Swapping residues in a nanobody against a bacterial thioesterase

Target, a bacterial thioesterase, numbered from the first residue shown: MNSSPTTMPFQAYEAVVSDDWIDLNDHLNARYYGDLIYQAHELLSVRLGFDQAYVDATQHSKVVAESHLRYEREIRRGARIGVRSWLLAVDDKRLHFAHELLDLTGGFRAAFAEQLDLHVDLTARRVAPMPVALRDRLAALAETGRVAAGAAALPVGGAVRGVTI

Starting binder, a nanobody, numbered straight along its chain: QVQLVETGGGLVQAGGSLRLSCVASGGISSFKSMGWFRQAPGKERDFVAGIFLKLGITYYQDSVKGRFTISRDNAKNTVYLQMNSLKPEDTAVYYCKAADGPLTSGFGSRDVWGRGTLVTVSS

The structures and the binding outcomes described here are all computed by a model, and none has been measured.

The starting design is the first baseline. In its CDR2, Ile57 packs against Tyr13 and Trp21 of the target. What happens to binding with the mutation p.Ile57Leu? It is predicted to impair binding, so the baseline stays as it is. The model finds no dependable position for Leu57. Leucine is as greasy as isoleucine but branches differently, so a poorer fit of shape is a likely reason.

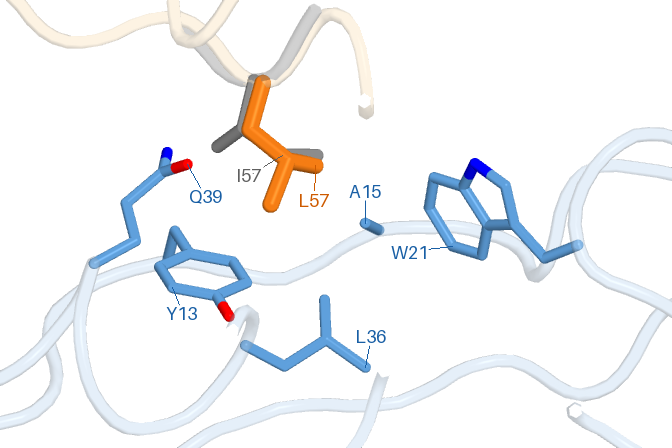
Close-up of p.Ile57Leu, with the old side chain in gray, the new one in orange and target residues, including Tyr13 and Trp21, in blue. These views use one predicted model apiece and draw its polar contacts as dashes; a bond that most other predictions lack is treated as absent in the text.

Two positions earlier in CDR2, the binder's Leu55 sits among Trp21, Tyr32 and Leu36 of the target. Does p.Leu55Val help or hurt? The mutation comes out behind in the prediction, and the baseline keeps Leu55. Val55 has no well-defined placement in the model. Valine is shorter than leucine, so it probably fills this largely hydrophobic spot less well.

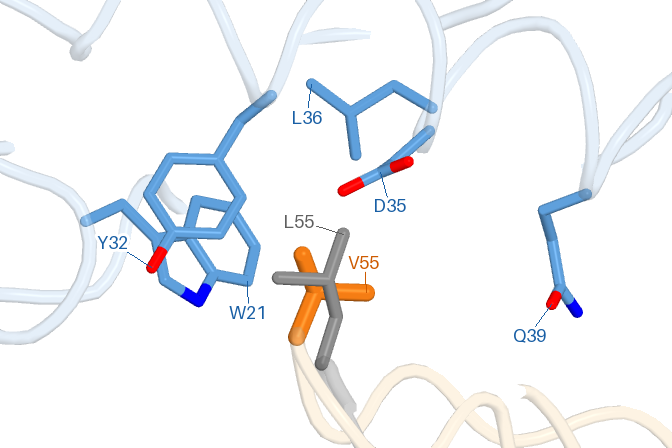
Close-up of p.Leu55Val near target residues Trp21, Tyr32 and Leu36.

Tyr59, near the end of CDR2, packs on the target's Leu43. What should one expect of p.Tyr59Trp, which trades one aromatic ring for a larger one? The mutation is predicted to be harmless, ranking about level with the baseline, and it is not carried forward. Trp59 rests on both Glu42 and Leu43, and the backbones of the binder's Thr104 and Ser105 gain hydrogen bonds to Glu42 and Ser61. Keeping an aromatic side chain may be what preserves the ranking, though the extra contacts bring no predicted gain.

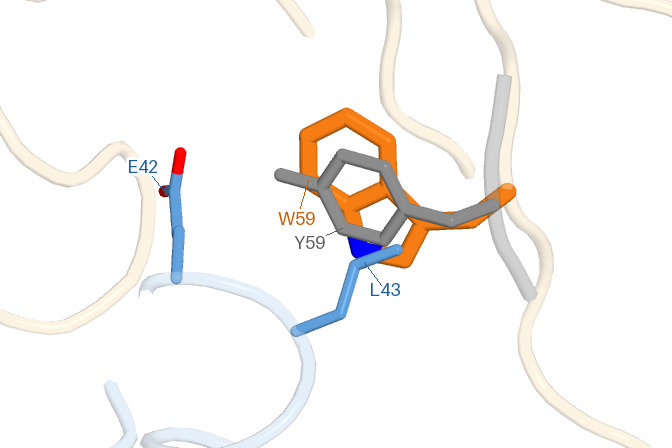
Close-up of p.Tyr59Trp beside target residues Glu42 and Leu43.

The binder's Phe52, also in CDR2, lies against Gln39 of the target. How does p.Phe52Ile fare? It is predicted to be strongly harmful, and the baseline keeps Phe52. The model cannot settle where Ile52 goes. Isoleucine gives up the broad aromatic ring and offers the polar Gln39 no hydrogen bond in return, which may explain the large loss.

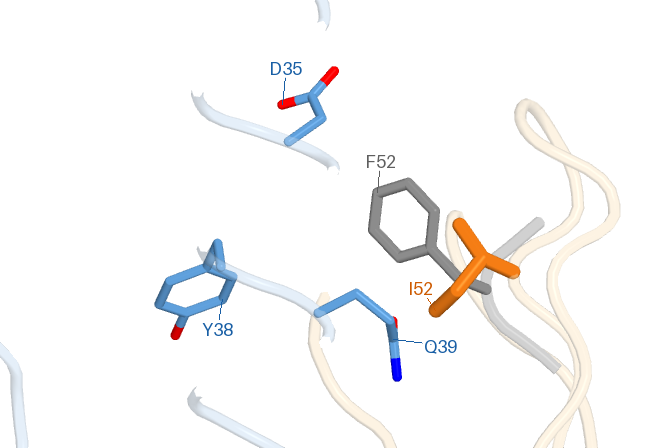
Close-up of p.Phe52Ile near target residues Asp35, Tyr38 and Gln39.

In CDR3, Pro102 of the binder packs against the target's Glu42. Is p.Pro102Ile an improvement? The prediction says no: it is a plain loss, and the mutation is dropped. Ile102 has no reliable pose. A bulkier, purely hydrophobic side chain is probably a poor partner for a charged glutamate.

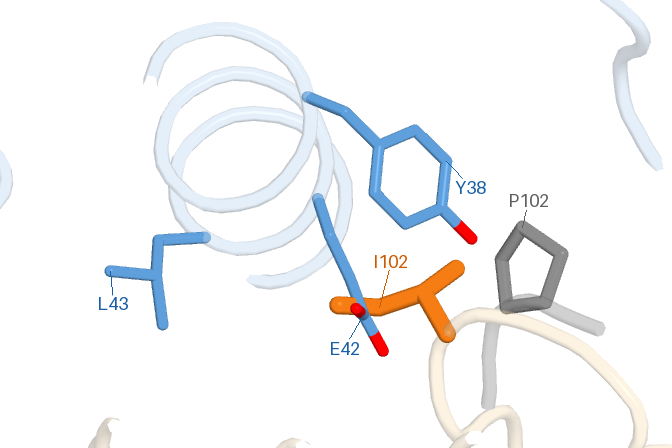
Close-up of p.Pro102Ile, laid onto the earlier design's pose, near target residues Tyr38, Glu42 and Leu43.

Gly106, further along CDR3, makes no steady contact with the target. Could p.Gly106Leu put the position to use? The mutation is predicted to impair binding, and Gly106 stays in the baseline. Leu106 has no trustworthy contacts. Glycine gives a loop unusual freedom, so a side chain here may disturb the loop's shape, though the contacts themselves do not show this.

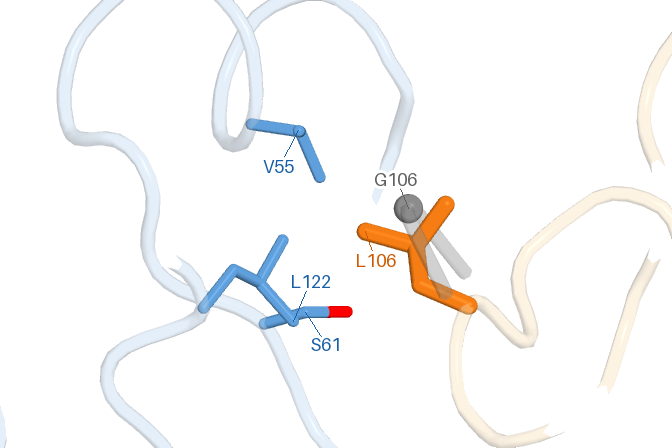
Close-up of p.Gly106Leu near target residues Val55, Ser61 and Leu122.

Thr104, in the same loop, packs on Val46 and Asp51 of the target. What does p.Thr104His do? It is predicted to improve binding, and His104 becomes part of the baseline. The new side chain keeps both contacts and adds Glu42. Histidine is larger than threonine and can carry a positive charge, which would suit a spot with two acidic residues.

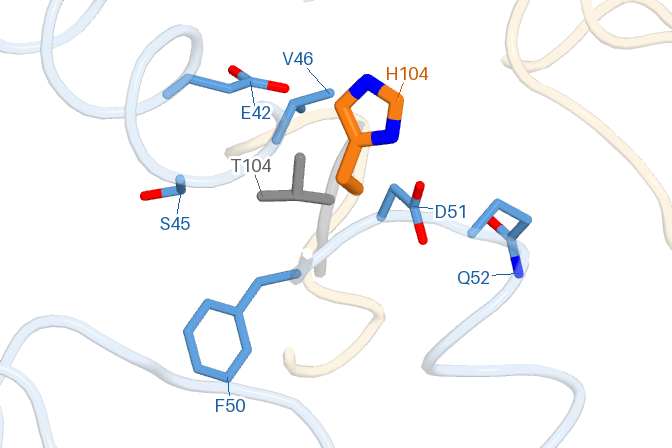
Close-up of p.Thr104His among target residues Glu42, Val46 and Asp51.

Next to it, the binder's Ser105 uses its backbone, not its side chain, to hydrogen-bond with the target's Ser61. Does that leave room for p.Ser105Trp? The mutation is predicted to be harmful, and Ser105 is kept. Trp105 is not placed with any confidence. Tryptophan is far bulkier than serine, and making space for it may cost the neighboring backbone its position.

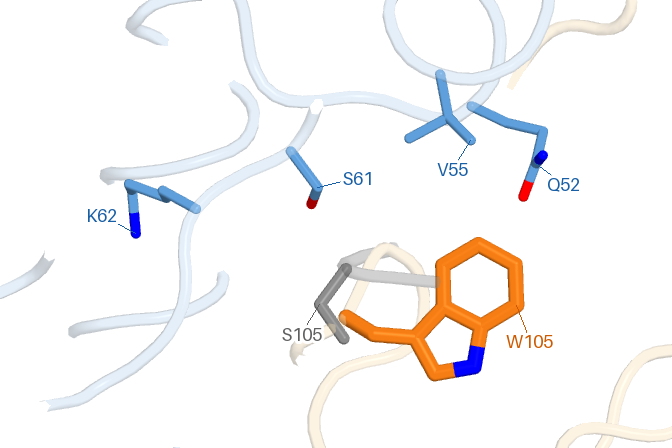
Close-up of p.Ser105Trp near target residues Gln52, Val55 and Ser61.

In the baseline with His104, Pro102 packs on the target's Tyr38. How does p.Pro102Ser, a small polar replacement, compare? It is about even with the baseline in the prediction, and the baseline keeps Pro102. Ser102 exchanges the packing for a hydrogen bond to Glu42. Elsewhere, the backbone of the binder's Asp62 gains a hydrogen bond to Asn2, while the binder's Lys65 comes close to Arg47, a like charge. These changes may roughly cancel out.

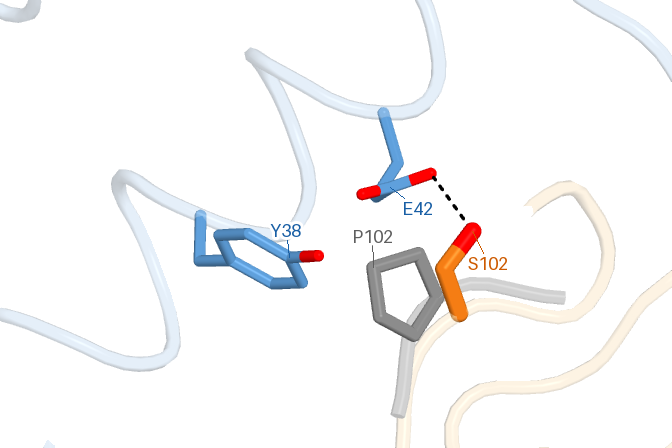
Close-up of p.Pro102Ser near target residues Tyr38 and Glu42.

Tyr59 now hydrogen-bonds to the target's Glu42 as well as packing on Leu43. Would p.Tyr59Arg, with a positive charge near that glutamate, do better? It comes out behind in the prediction, and Tyr59 remains. The model shows no firm contacts for Arg59. The opposite charge is evidently not enough here, perhaps because arginine lacks the aromatic ring that tyrosine lays on Leu43.

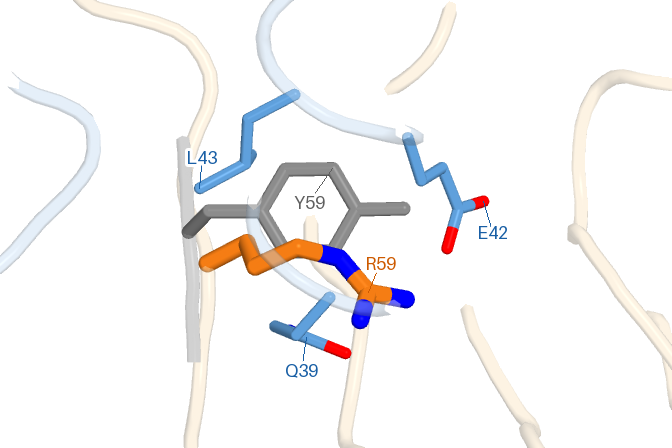
Close-up of p.Tyr59Arg near target residues Gln39, Glu42 and Leu43.

Gly101, early in CDR3, only just reaches Tyr38 of the target. What is the effect of p.Gly101Leu? A large predicted loss, so the glycine stays. Leu101 has no clear resting place. Any side chain adds bulk where glycine has none, and crowding or a stiffer loop is a plausible cause.

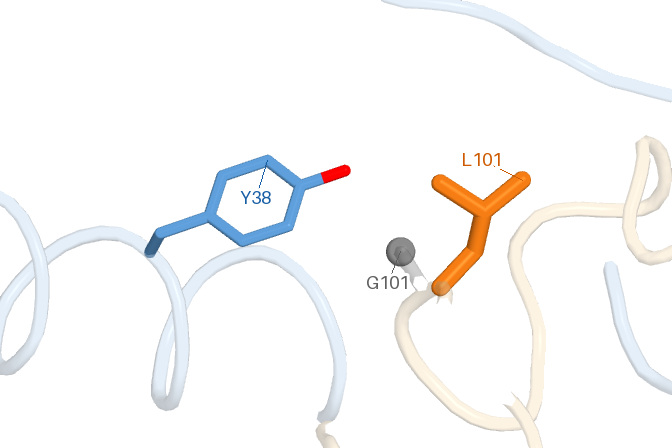
Close-up of p.Gly101Leu near target residue Tyr38.

Back at Tyr59, with its hydrogen bond to Glu42 and its packing on Leu43, how does p.Tyr59Gln turn out? This mutation is predicted to impair binding severely, and it is not adopted. Gln59 cannot be placed reliably. Glutamine can still form hydrogen bonds but has no aromatic ring, so polarity alone seems a poor substitute for tyrosine.

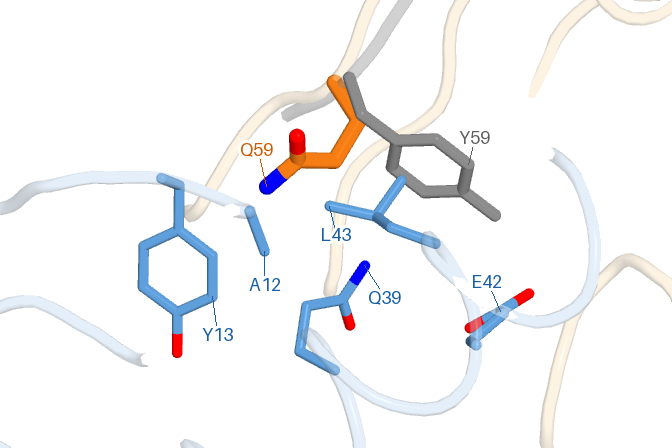
Close-up of p.Tyr59Gln near target residues Gln39, Glu42 and Leu43.

Gly101 still makes only slight contact with the target's Tyr38. Might p.Gly101Tyr, which sets one aromatic ring near another, be welcome? The prediction is a loss, and the baseline is unchanged. Tyr101 gains no contact that the model is sure of. Its size is the likeliest problem, since tyrosine is much larger than glycine.

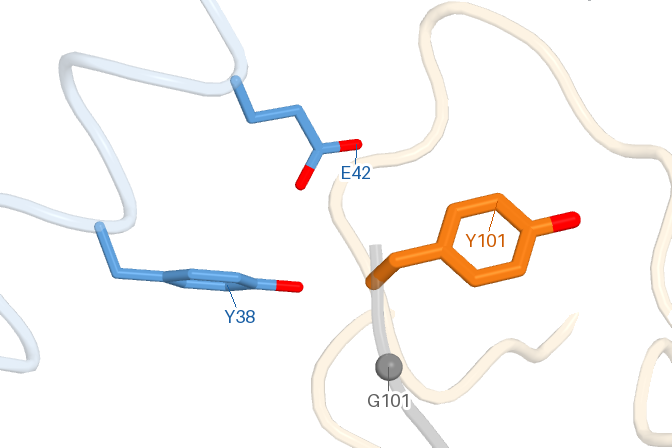
Close-up of p.Gly101Tyr, laid onto the earlier design's pose, near target residues Tyr38 and Glu42.

Phe52 now packs on both Gln39 and Glu42 of the target. Does p.Phe52His, which is aromatic and also polar, gain from such neighbors? It is predicted to be harmful, and Phe52 stays. His52 has no pose the model trusts. On paper the chemistry looks suitable, and the contacts do not explain the result.

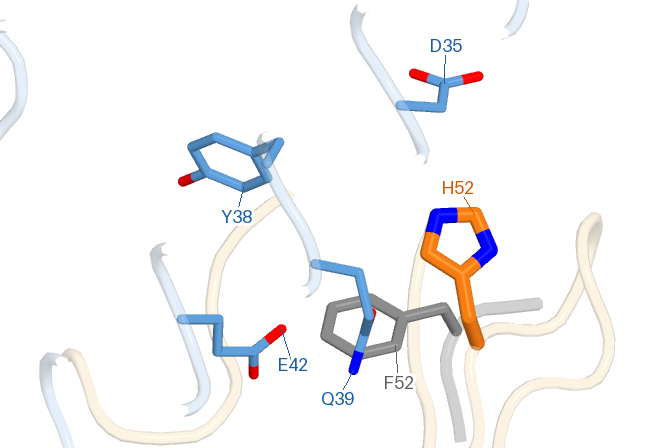
Close-up of p.Phe52His near target residues Tyr38, Gln39 and Glu42.

Ile57 now touches Tyr13 and Gln39 of the target. What changes with p.Ile57Met? The mutation is predicted to be helpful, and Met57 joins His104 in the baseline. It packs on Tyr13, Trp21 and Gln39, and the binder's Lys54 also packs on Asp35. Methionine is hydrophobic like isoleucine but longer and more flexible, which may let it reach more of the target.

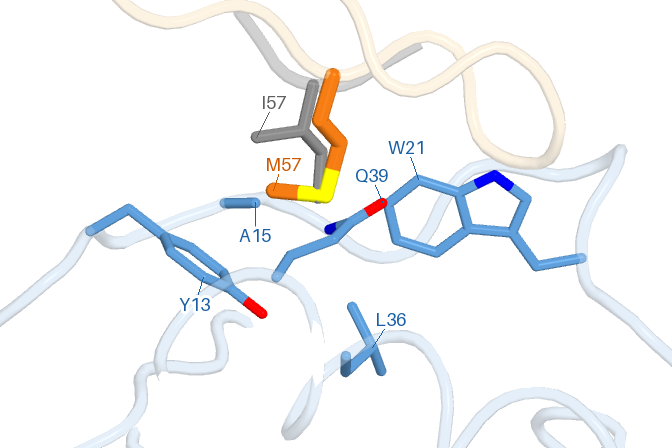
Close-up of p.Ile57Met among target residues Tyr13, Trp21 and Gln39.

Gly101 is still in place, hardly in contact with Tyr38 of the target. How does p.Gly101Phe rank? Far behind the baseline in the prediction, so it is set aside. Phe101 touches Tyr38 as lightly as glycine does. The added ring brings bulk without a better contact, a plausible reason for the loss.

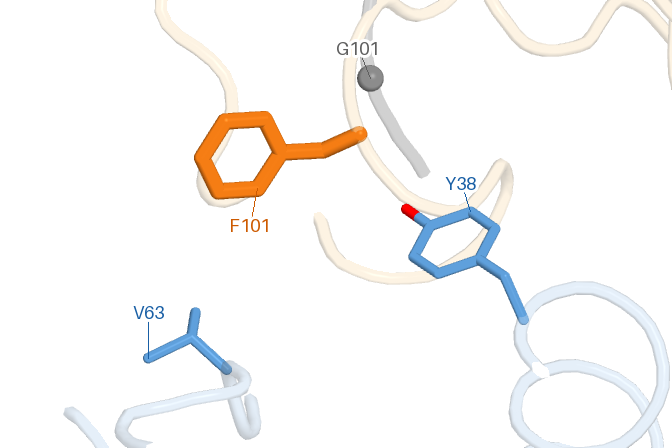
Close-up of p.Gly101Phe near target residues Tyr38 and Val63.

By now Phe52 packs on four target residues: Tyr38, Gln39, Glu42 and Leu43. Can p.Phe52Asn, much smaller and polar, make up for them? Yes, according to the prediction: it comes out ahead, and Asn52 enters the baseline. It hydrogen-bonds to Gln39, and the backbone of the binder's Leu55 gains a hydrogen bond to Trp21. Met57 loses its packing on Gln39, and His104 loses a hydrogen bond to the backbone of Gln52. A compact polar side chain probably suits the polar Gln39.

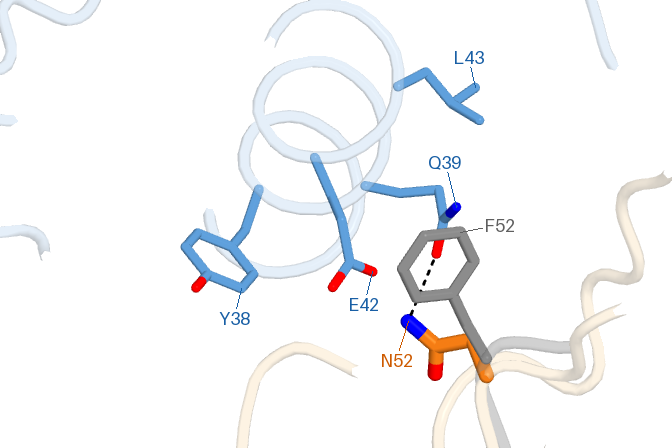
Close-up of p.Phe52Asn near target residues Tyr38, Gln39, Glu42 and Leu43.

His104 packs on Val46 and Asp51 of the target. With Met57 and Asn52 now present, what does p.His104Thr do, restoring the starting residue? It is predicted to impair binding, and His104 stays. Thr104 keeps Val46 and forms hydrogen bonds to Glu42 and Gln52, but its packing on Asp51 is gone. More hydrogen bonds do not mean a better ranking here; histidine's larger side chain may matter more.

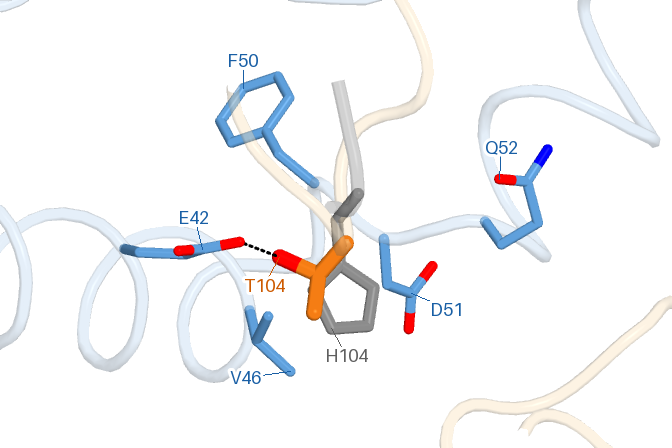
Close-up of p.His104Thr near target residues Glu42, Val46, Asp51 and Gln52.

The best design overall carries p.Phe52Asn + p.Ile57Met + p.Thr104His and is predicted to bind far better than the start, through an interface modelled with moderate confidence: QVQLVETGGGLVQAGGSLRLSCVASGGISSFKSMGWFRQAPGKERDFVAGINLKLGMTYYQDSVKGRFTISRDNAKNTVYLQMNSLKPEDTAVYYCKAADGPLHSGFGSRDVWGRGTLVTVSS

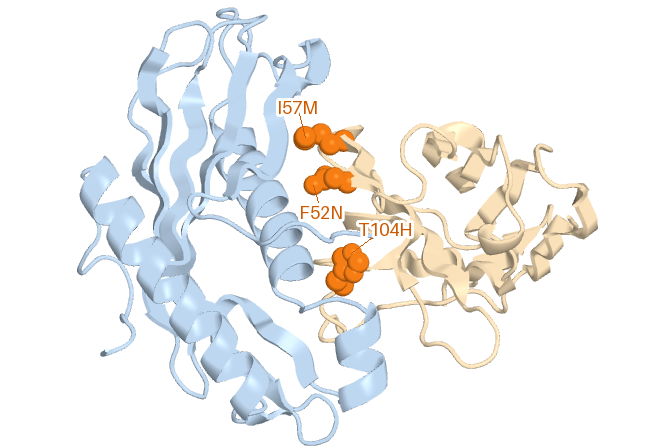
The whole final complex, with the target in pale blue, the binder in pale orange and the side chains that differ from the start as orange spheres.

What, then, does this target want from a binder? In CDR2, the predictions favor hydrophobic side chains of the right shape facing Tyr13, Trp21 and Leu36: leucine at 55 rather than the shorter valine, and methionine at 57 rather than isoleucine or leucine. At 52, beside Gln39, they favor small, polar asparagine over phenylalanine, isoleucine or histidine. At 59, near Glu42 and Leu43, they favor an aromatic residue, with tyrosine and tryptophan about equal and arginine and glutamine worse. Lys54, which forms a salt bridge with Asp35, is untested but looks worth keeping.

In CDR3, the predictions favor histidine at 104, beside Val46 and Asp51, in both backgrounds where it is compared with threonine. Position 102 accepts proline or serine but not isoleucine. Phe107, packed on Val63, Val120, Leu122 and Arg125, is also untested and a sensible residue to leave alone. What to avoid is bulk at 101, where leucine, tyrosine and phenylalanine all rank worse than glycine, and probably also at 105 and 106, where only one large replacement each is tried.